Side-chain requirements for an antibody against ribosomal protein uS17

The chosen site on bacterial uS17, a protein of the small ribosomal subunit, posed a problem of mixed charge. Its strands and loops placed arginines and acidic residues around a little nonpolar surface, so a binder had to complement both signs of charge while paying the cost of displacing water from them. Every structure described here was computed, and each effect reflects a modelled assessment of the interface, with nothing measured.

Target: MERSNRKVRTGRVVSDKMDKTRVVLVEGRTKHPLYEKTVKQAKKFKAHDEANETREGDVVKIMETRPTSKDKRWRIVDIIERTKL

Starting antibody Fv: VH: DVQLQESGPSLVKPSQTLSLTCSVTGDSITSNTWSWIRKFPGNRLEYMGFVNPRGQNYYNPSLKSRISITRDTSKNQYYLDLNSVTTEDTATYYCANRIPRYWGQGTLVTVSA VL: DIVLTQSPATLSVTPGNSVSLSCRASQSVEGFLHWYQQKSHESPRLLIKYASELESGIPSRFSGSGSGTDFTLSINSVETEDFGMYFCQQNFEPPYTFGGGTKLEIK

Predicted complex (target, then binder):
Amino acid sequence: MERSNRKVRTGRVVSDKMDKTRVVLVEGRTKHPLYEKTVKQAKKFKAHDEANETREGDVVKIMETRPTSKDKRWRIVDIIERTKL
Amino acid sequence: DVQLQESGPSLVKPSQTLSLTCSVTGDSITSNTWSWIRKFPGNRLEYMGFVNPRGQNYYNPSLKSRISITRDTSKNQYYLDLNSVTTEDTATYYCANRIPRYWGQGTLVTVSA
Amino acid sequence: DIVLTQSPATLSVTPGNSVSLSCRASQSVEGFLHWYQQKSHESPRLLIKYASELESGIPSRFSGSGSGTDFTLSINSVETEDFGMYFCQQNFEPPYTFGGGTKLEIK
Repeated sequence: MERSNRKVRTGRVVSDKMDKTRVVLVEGRTKHPLYEKTVKQAKKFKAHDEANETREGDVVKIMETRPTSKDKRWRIVDIIERTKL
Repeated sequence: DVQLQESGPSLVKPSQTLSLTCSVTGDSITSNTWSWIRKFPGNRLEYMGFVNPRGQNYYNPSLKSRISITRDTSKNQYYLDLNSVTTEDTATYYCANRIPRYWGQGTLVTVSA
Repeated sequence: DIVLTQSPATLSVTPGNSVSLSCRASQSVEGFLHWYQQKSHESPRLLIKYASELESGIPSRFSGSGSGTDFTLSINSVETEDFGMYFCQQNFEPPYTFGGGTKLEIK
């Protein structure tokens, strides 16, 4: 029985040029052990969009899944905010 | 606040084309992926296909040669055409978004001589 | 095509009791399994998305669990408004498919 604790991230679509693939920018923070400060980090994820539904600027939720290609281990599961036009 | 409403004939003869319209309010037809789903007698549901924001289609392979989903963005409507129907196409037809959170009320279409 | 098999076909229950409905997939759909309720003469209503996420506006007595091939919809303390048909649906791989349904009826 597989567990249901898949990773979820929220980010903004920064490219919609590829068929069924979106590049999603996710901002995060890490803590520096010496300075007790958080440091901004941004990471781009390729996410599968089977329906080609999302476009650049959309704020989306992505969920970790089995790879649909070598670099694509995420799927778009929700559109949180649609970009204007 | 998104509403979908199916319209079209309730009776179609075998070998004819079943044509239905879905009128969408509360969202632009180009802002979502819009689907057709049907429910047969006996409670079996079938996902028929969709049209995405770019006008591209997906069709269930079981229907591929008979189905067409189109849209008219000026009317905010999308359409189902199902060719060469038989009595086995008798069902309630629903318009919906892709992972249907929004469903129309459904329209029963009977295929009978 | 991914086949979803729901069991039991019919489930009779006295209001106030709890029930569990099963959906089994012919191959893994991971977490891409959704649950719908359909009452007589109504359109389906989304209850649970992505196996376990409760849809907004759905009572908390509904819950979902499972991953891969085996999924369960649970209704804690069934109310009279809960009687009707329940369907699971996968959107992991096209063609998207539905289960055959479970009828929940008053005992």

Heavy- and light-chain residues carry the prefixes H: and L: and are numbered sequentially along each chain; residues without a prefix belong to the target. Each design was made from the baseline, the best sequence up to that point.

Design 1. H:N32R/L:Y50M/L:Y96R replaced two residues at the fringe of the interface and L:Y50, which lay against M63 and V77 and hydrogen-bonded to the V77 backbone. Predicted affinity decreased sharply, and no reliable pose emerged. Methionine could not have kept the tyrosine's side-chain hydrogen bond, but either new arginine may also have been responsible.

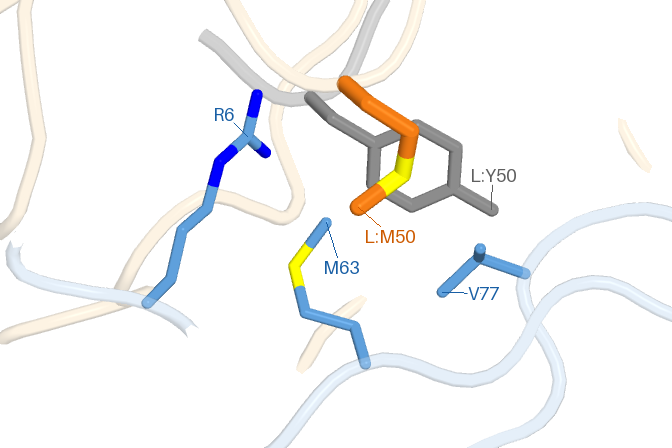
L:Y50M near R6, M63 and V77, with the old side chain in gray, the new one in orange and target residues in blue. Each close-up shows one of several predicted models, with close polar atoms joined by dashes; the discussion ignores those that don't recur across predictions.

Design 2. H:R98Y/L:F32D/L:F92W altered the CDR-H3 salt bridge to E53, a CDR-L1 ring resting on M63, R75 and V77, and a CDR-L3 ring against R66 and R75. Predicted affinity decreased. The complex could not be modelled with confidence; losing an ion pair and placing a carboxylate on nonpolar surface were both plausible causes.

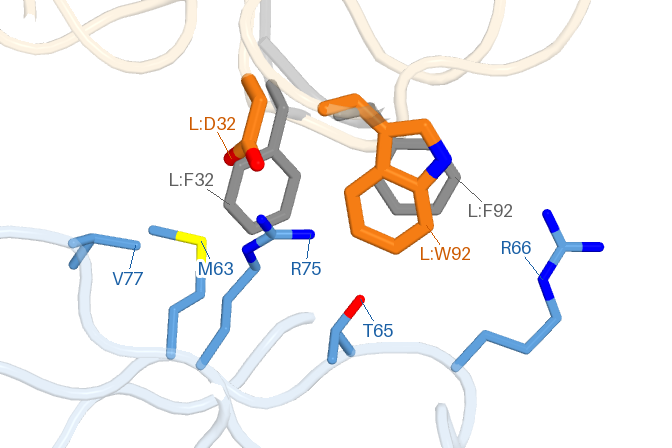
L:F32D/L:F92W with M63, T65, R66, R75 and V77.

Design 3. L:F32L alone exchanged the ring on M63, R75 and V77 for an aliphatic side chain. Predicted affinity was essentially unchanged, and the baseline stood. Leucine still reached M63 and R75, although the V77 contact and the links from L:E30 to R66 disappeared. Aromaticity therefore seemed dispensable here.

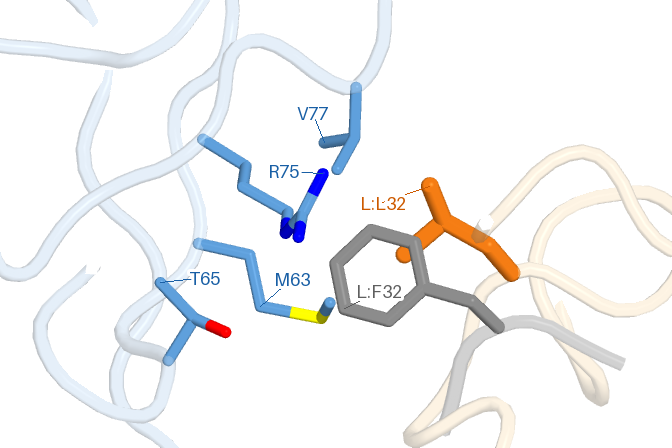
L:F32L beside M63, T65, R75 and V77.

Design 4. L:S52N changed a CDR-L2 serine that had no persistent contact with the target. Predicted affinity increased, and the swap entered the baseline. The asparagine made no lasting contact either, while H:T33, on the other chain, gained a hydrogen bond to E53. The local contacts did not explain the improvement.

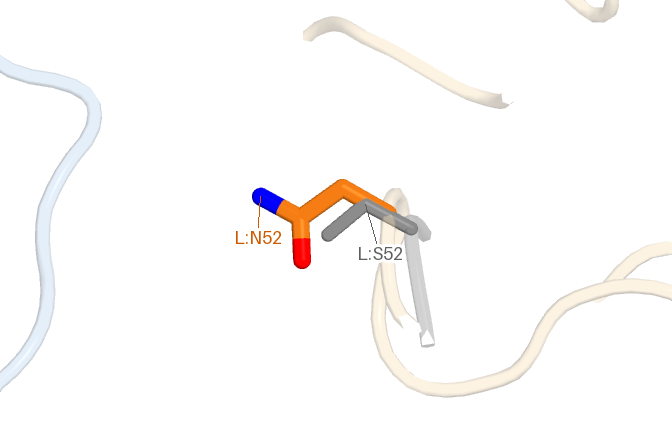
L:S52N, with no target residue near enough to be drawn.

Design 5. H:R54N/H:R101Q/L:F32G removed an arginine paired with D16 and close to R22, another that grazed D78, and the ring covering M63, T65, R75 and V77. A large decrease in predicted affinity followed, leaving no dependable pose. The combination probably sacrificed both charge pairing and nonpolar burial, in unknown proportions.

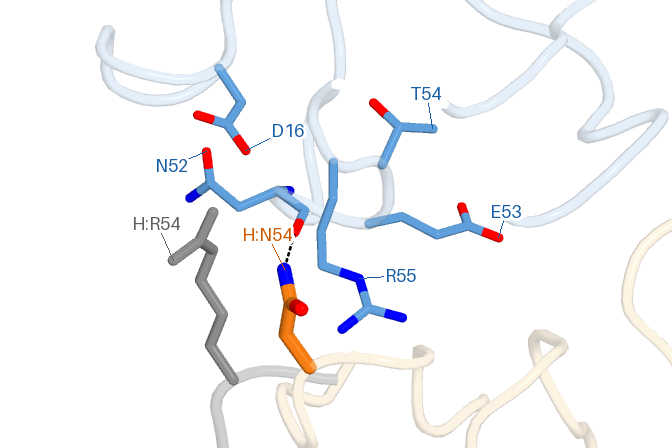
H:R54N with D16, N52, E53, T54 and R55.

Design 6. H:P53Y/L:N91Y/L:F92E replaced a proline against E53, an asparagine just reaching R75, and the phenylalanine that lay on R75 and bound it through the backbone. Predicted affinity held level, so none was retained. H:Y53 extended to T54 and R55, hydrogen-bonding to the T54 backbone; L:Y91 and L:E92 both made backbone hydrogen bonds to R75, and L:E92 added a salt bridge. The new polar contacts may only have repaid their desolvation cost and the lost ring.

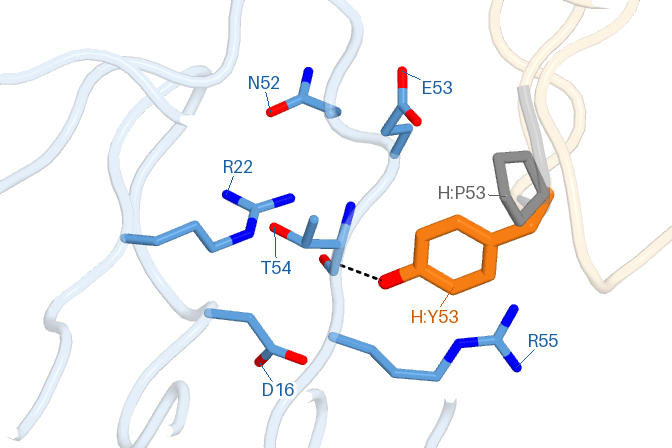
H:P53Y among D16, R22, N52, E53, T54 and R55.

Design 7. H:F50I/L:E30R/L:Y50L changed the ring on A51, a glutamate hydrogen-bonded to T65 and the R66 backbone, and the tyrosine on M63 and V77. Predicted affinity decreased steeply, and the binder could not be placed reliably. An arginine near R6 and R66 would be expected to repel them, though the two lost rings could also have mattered.

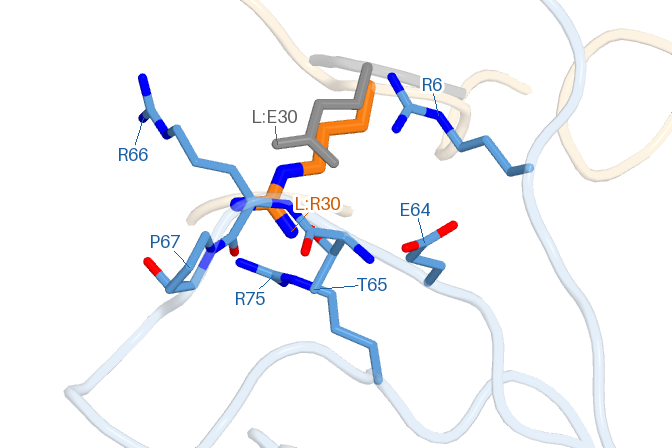
L:E30R, laid onto the baseline pose, with R6, E64, T65, R66, P67 and R75.

Design 8. H:I99L/L:F92W involved a CDR-H3 residue that brushed V77 and the phenylalanine on R75. The pair increased predicted affinity and was carried forward. L:W92 kept the backbone hydrogen bond to R75 and spread onto T65, whereas H:L99 had no stable contact. Elsewhere, L:N52 gained a hydrogen bond to R6 and L:E30 lost one to T65. The broader indole offered a likely explanation, although neither swap was tested alone; its success here pointed to the other swaps as the trouble in design 2.

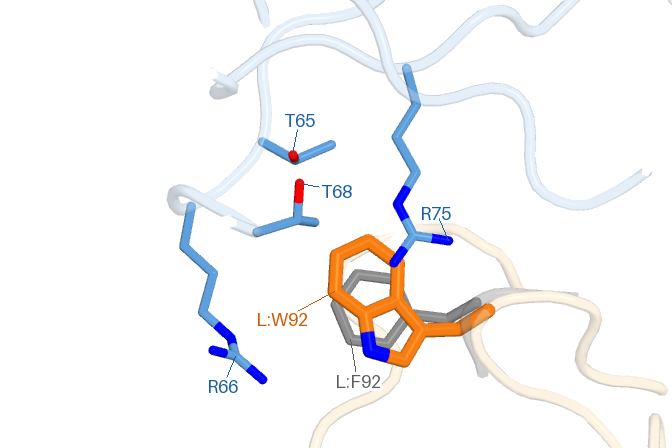
L:F92W with T65, R66, T68 and R75.

Design 9. L:E30D/L:G31L/L:P94L shortened the acid paired with R66, added a side chain to a glycine with no regular contact, and replaced the proline against E50. Predicted affinity increased, making this the baseline. L:D30 paired with R6 and touched T65, L:L31 lay along R6, and L:L94 stayed against E50 while adding a backbone hydrogen bond, plausibly because leucine has the amide hydrogen that proline lacks. L:S28 also gained a backbone bond to R66, and L:Y96 met E50. These gains apparently outweighed losses such as the bond from L:N52 to R6, but could not be credited to one swap.

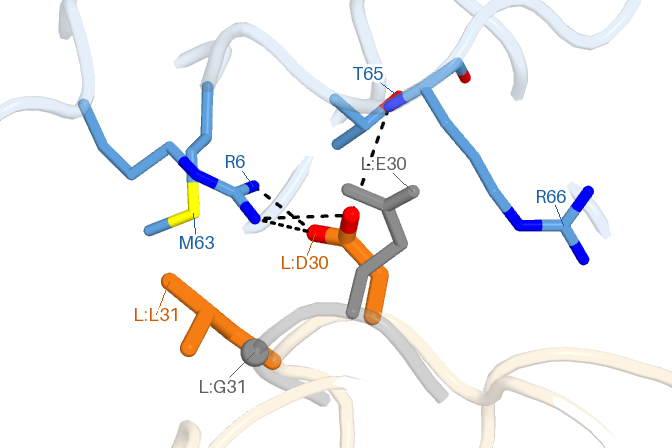
L:E30D/L:G31L with R6, M63, T65 and R66.

Design 10. L:L94E put a carboxylate in place of the leucine that leaned on E50 and bound it through the backbone. This single swap decreased predicted affinity greatly. The glutamate remained against E50 but lost the hydrogen bond, and repulsion between the two acids was the likely cause. A salt bridge gained between L:E53 and K61 did not compensate.

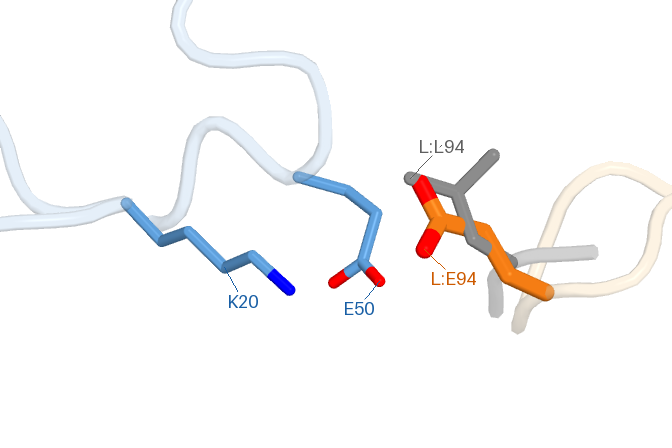
L:L94E near K20 and E50.

Design 11. H:N52D/L:D30N exchanged amide and acid at two sites: the asparagine hydrogen-bonded to the backbone of A51 and N52, and the aspartate paired with R6. Predicted affinity decreased markedly, and the pose shifted. H:D52 bonded to N52 but sat near the like-charged D19, while L:N30 only skimmed R6. Aspartate cannot donate hydrogen bonds as the amide does, and asparagine cannot form an ion pair, so either swap could have contributed.

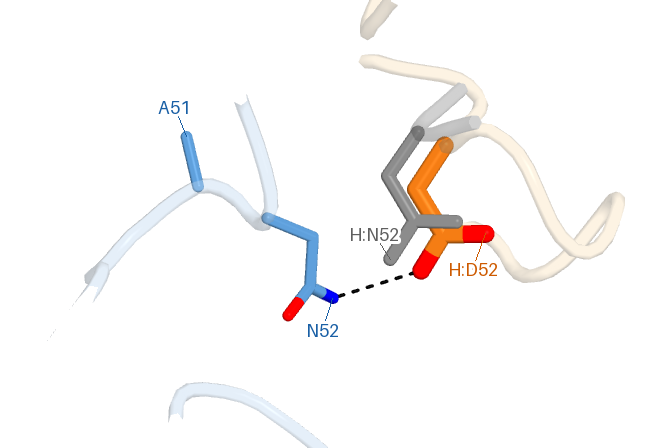
H:N52D with A51 and N52, the baseline binder laid onto the new pose.

Design 12. L:E93R reversed the charge of a CDR-L3 residue that scarcely reached E50. No appreciable change in predicted affinity resulted, and the swap was set aside. The arginine was equally peripheral and formed no salt bridge, suggesting that charge mattered little this far out. L:S28 and L:W92 lost their contacts with R66 at no evident cost.

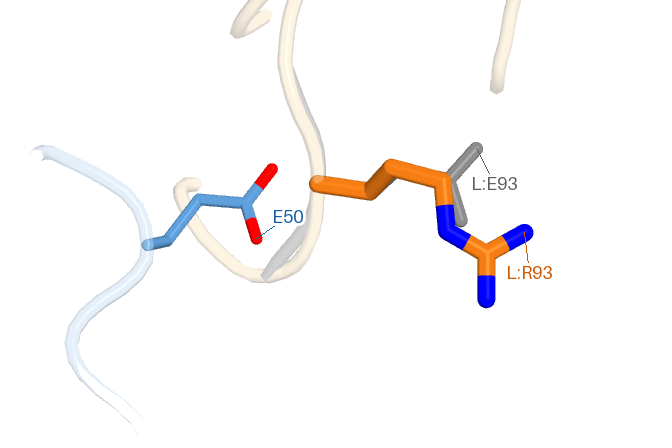
L:E93R and target residue E50.

Design 13. L:F32Y added a hydroxyl to the ring lying on T65, R75 and V77. Predicted affinity decreased. Tyrosine touched M63 instead of T65 and gained no hydrogen bond, and the bond from L:S28 to R66 lapsed. Since leucine had been tolerated, the likeliest reading was that this position disfavored an unpartnered polar group.

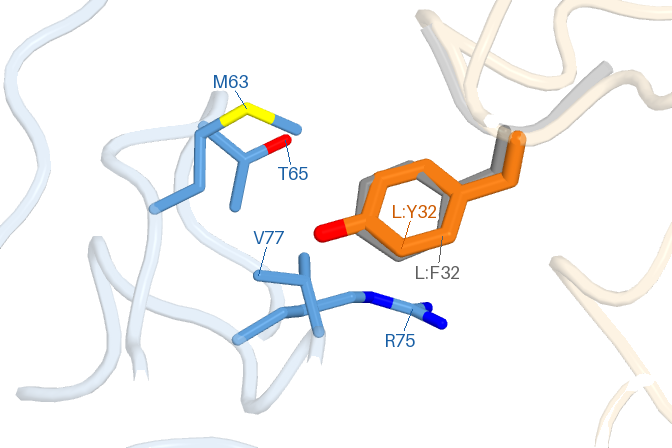
L:F32Y with M63, T65, R75 and V77.

Design 14. H:N52I/L:L94H replaced the amide bound to the backbone of A51 and N52, together with the leucine on E50. The result was a decrease in predicted affinity. H:I52 rested on N52 and E53 without hydrogen bonds, whereas L:H94 kept the backbone bond to E50 and added another. The lost amide was the more probable cause, consistent with design 11, although the histidine was not cleared.

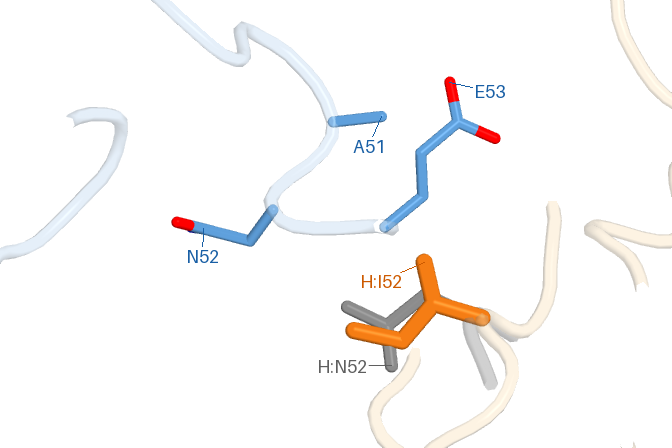
H:N52I beside A51, N52 and E53.

Design 15. H:R98V/L:F32R took away the arginine paired with E53 and introduced one in place of the ring on T65, R75 and V77. Predicted affinity underwent a large decrease. H:V98 hardly reached the target, and H:T33 lost its hydrogen bond to E53. L:R32 bonded to the I76 backbone but crowded the like-charged R75. Both the missing ion pair and the new repulsion probably counted.

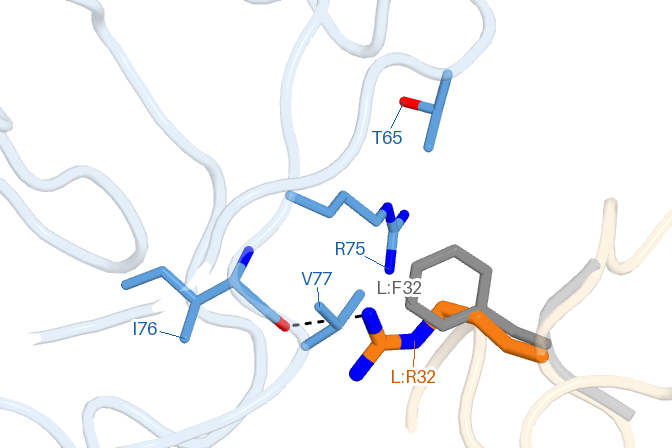
L:F32R with T65, R75, I76 and V77.

Design 16. L:S28K changed the CDR-L1 serine whose backbone hydrogen-bonded to R66. Predicted affinity stayed about the same, as did the baseline. Lysine made only glancing contact with R66, which suggested, as in design 12, that the lost bond contributed little.

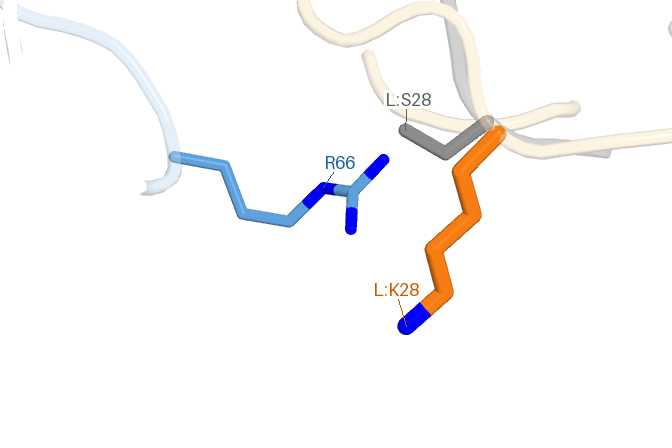
L:S28K and target residue R66.

Design 17. H:P53L/L:S28G replaced the proline against E53 and R82 and trimmed the serine bonded to R66. Together they decreased predicted affinity. H:L53 touched E53 and R55 but not R82, while L:G28 kept the backbone bond. Greater loop flexibility may have been costly, but tyrosine had replaced this proline without net loss in design 6, so the cause remained unclear.

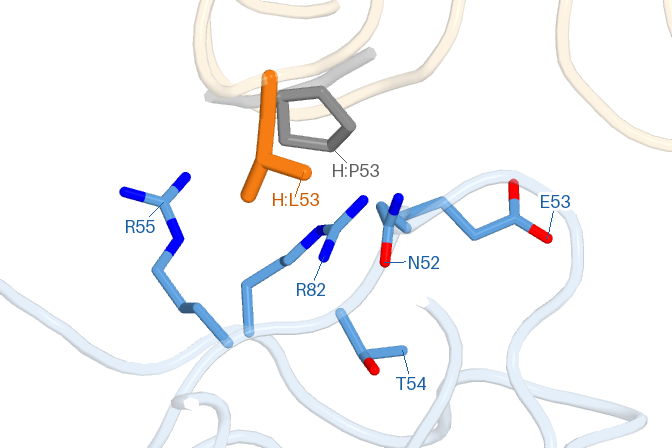
H:P53L with N52, E53, T54, R55 and R82.

Design 18. L:E53F put a ring in place of a CDR-L2 glutamate that lightly touched M63. Predicted affinity was effectively unaltered, and the swap was not kept. The phenylalanine met M1, and L:L31 and L:F32 gained contact with M63. Packing against a possibly mobile terminus may have offered little.

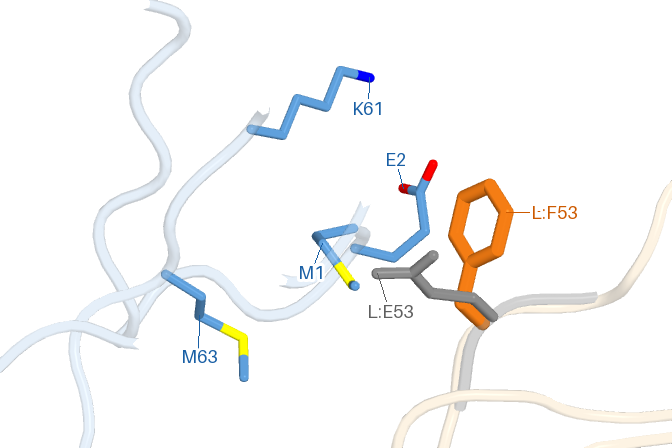
L:E53F near M1, E2, K61 and M63.

The best sequence overall was design 9, which carried H:I99L/L:E30D/L:G31L/L:S52N/L:F92W/L:P94L. Its interface was modelled confidently, and its predicted affinity was greatly increased over the start.

Final Fv: VH: DVQLQESGPSLVKPSQTLSLTCSVTGDSITSNTWSWIRKFPGNRLEYMGFVNPRGQNYYNPSLKSRISITRDTSKNQYYLDLNSVTTEDTATYYCANRLPRYWGQGTLVTVSA VL: DIVLTQSPATLSVTPGNSVSLSCRASQSVDLFLHWYQQKSHESPRLLIKYANELESGIPSRFSGSGSGTDFTLSINSVETEDFGMYFCQQNWELPYTFGGGTKLEIK

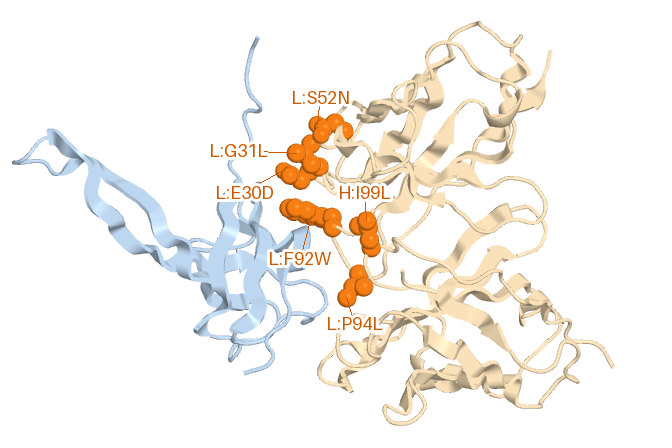
The whole final complex, with the target in pale blue, the binder in pale orange and side chains that differ from the start as orange spheres.

Taken together, the predictions favored a heavy chain that met the acidic loops with cations and hydrogen-bond donors: H:R98 and H:T33 at E53, H:R54 at D16, and the H:N52 amide against the backbone of A51 and N52. In the light chain they favored an acid at L:30 facing R6, leucine beside it at L:31, a nonpolar side chain at L:32, tyrosine at L:50 on V77, tryptophan at L:92 across T65, R66, T68 and R75, and leucine at L:94 against E50. Most of these preferences rested on combined swaps, and the benefit of L:N52, though isolated, went unexplained.

The clearest features to avoid were an acid at L:94 and a hydroxyl on the L:32 ring. Combined swaps also argued against charge at L:32, loss of the acid at L:30, and removal of H:R98 or the H:N52 amide. The peripheral positions L:28, L:53 and L:93 accepted changes of charge without gain, so the predictions favored matching charges at the established contacts and covering the strand surface with nonpolar side chains.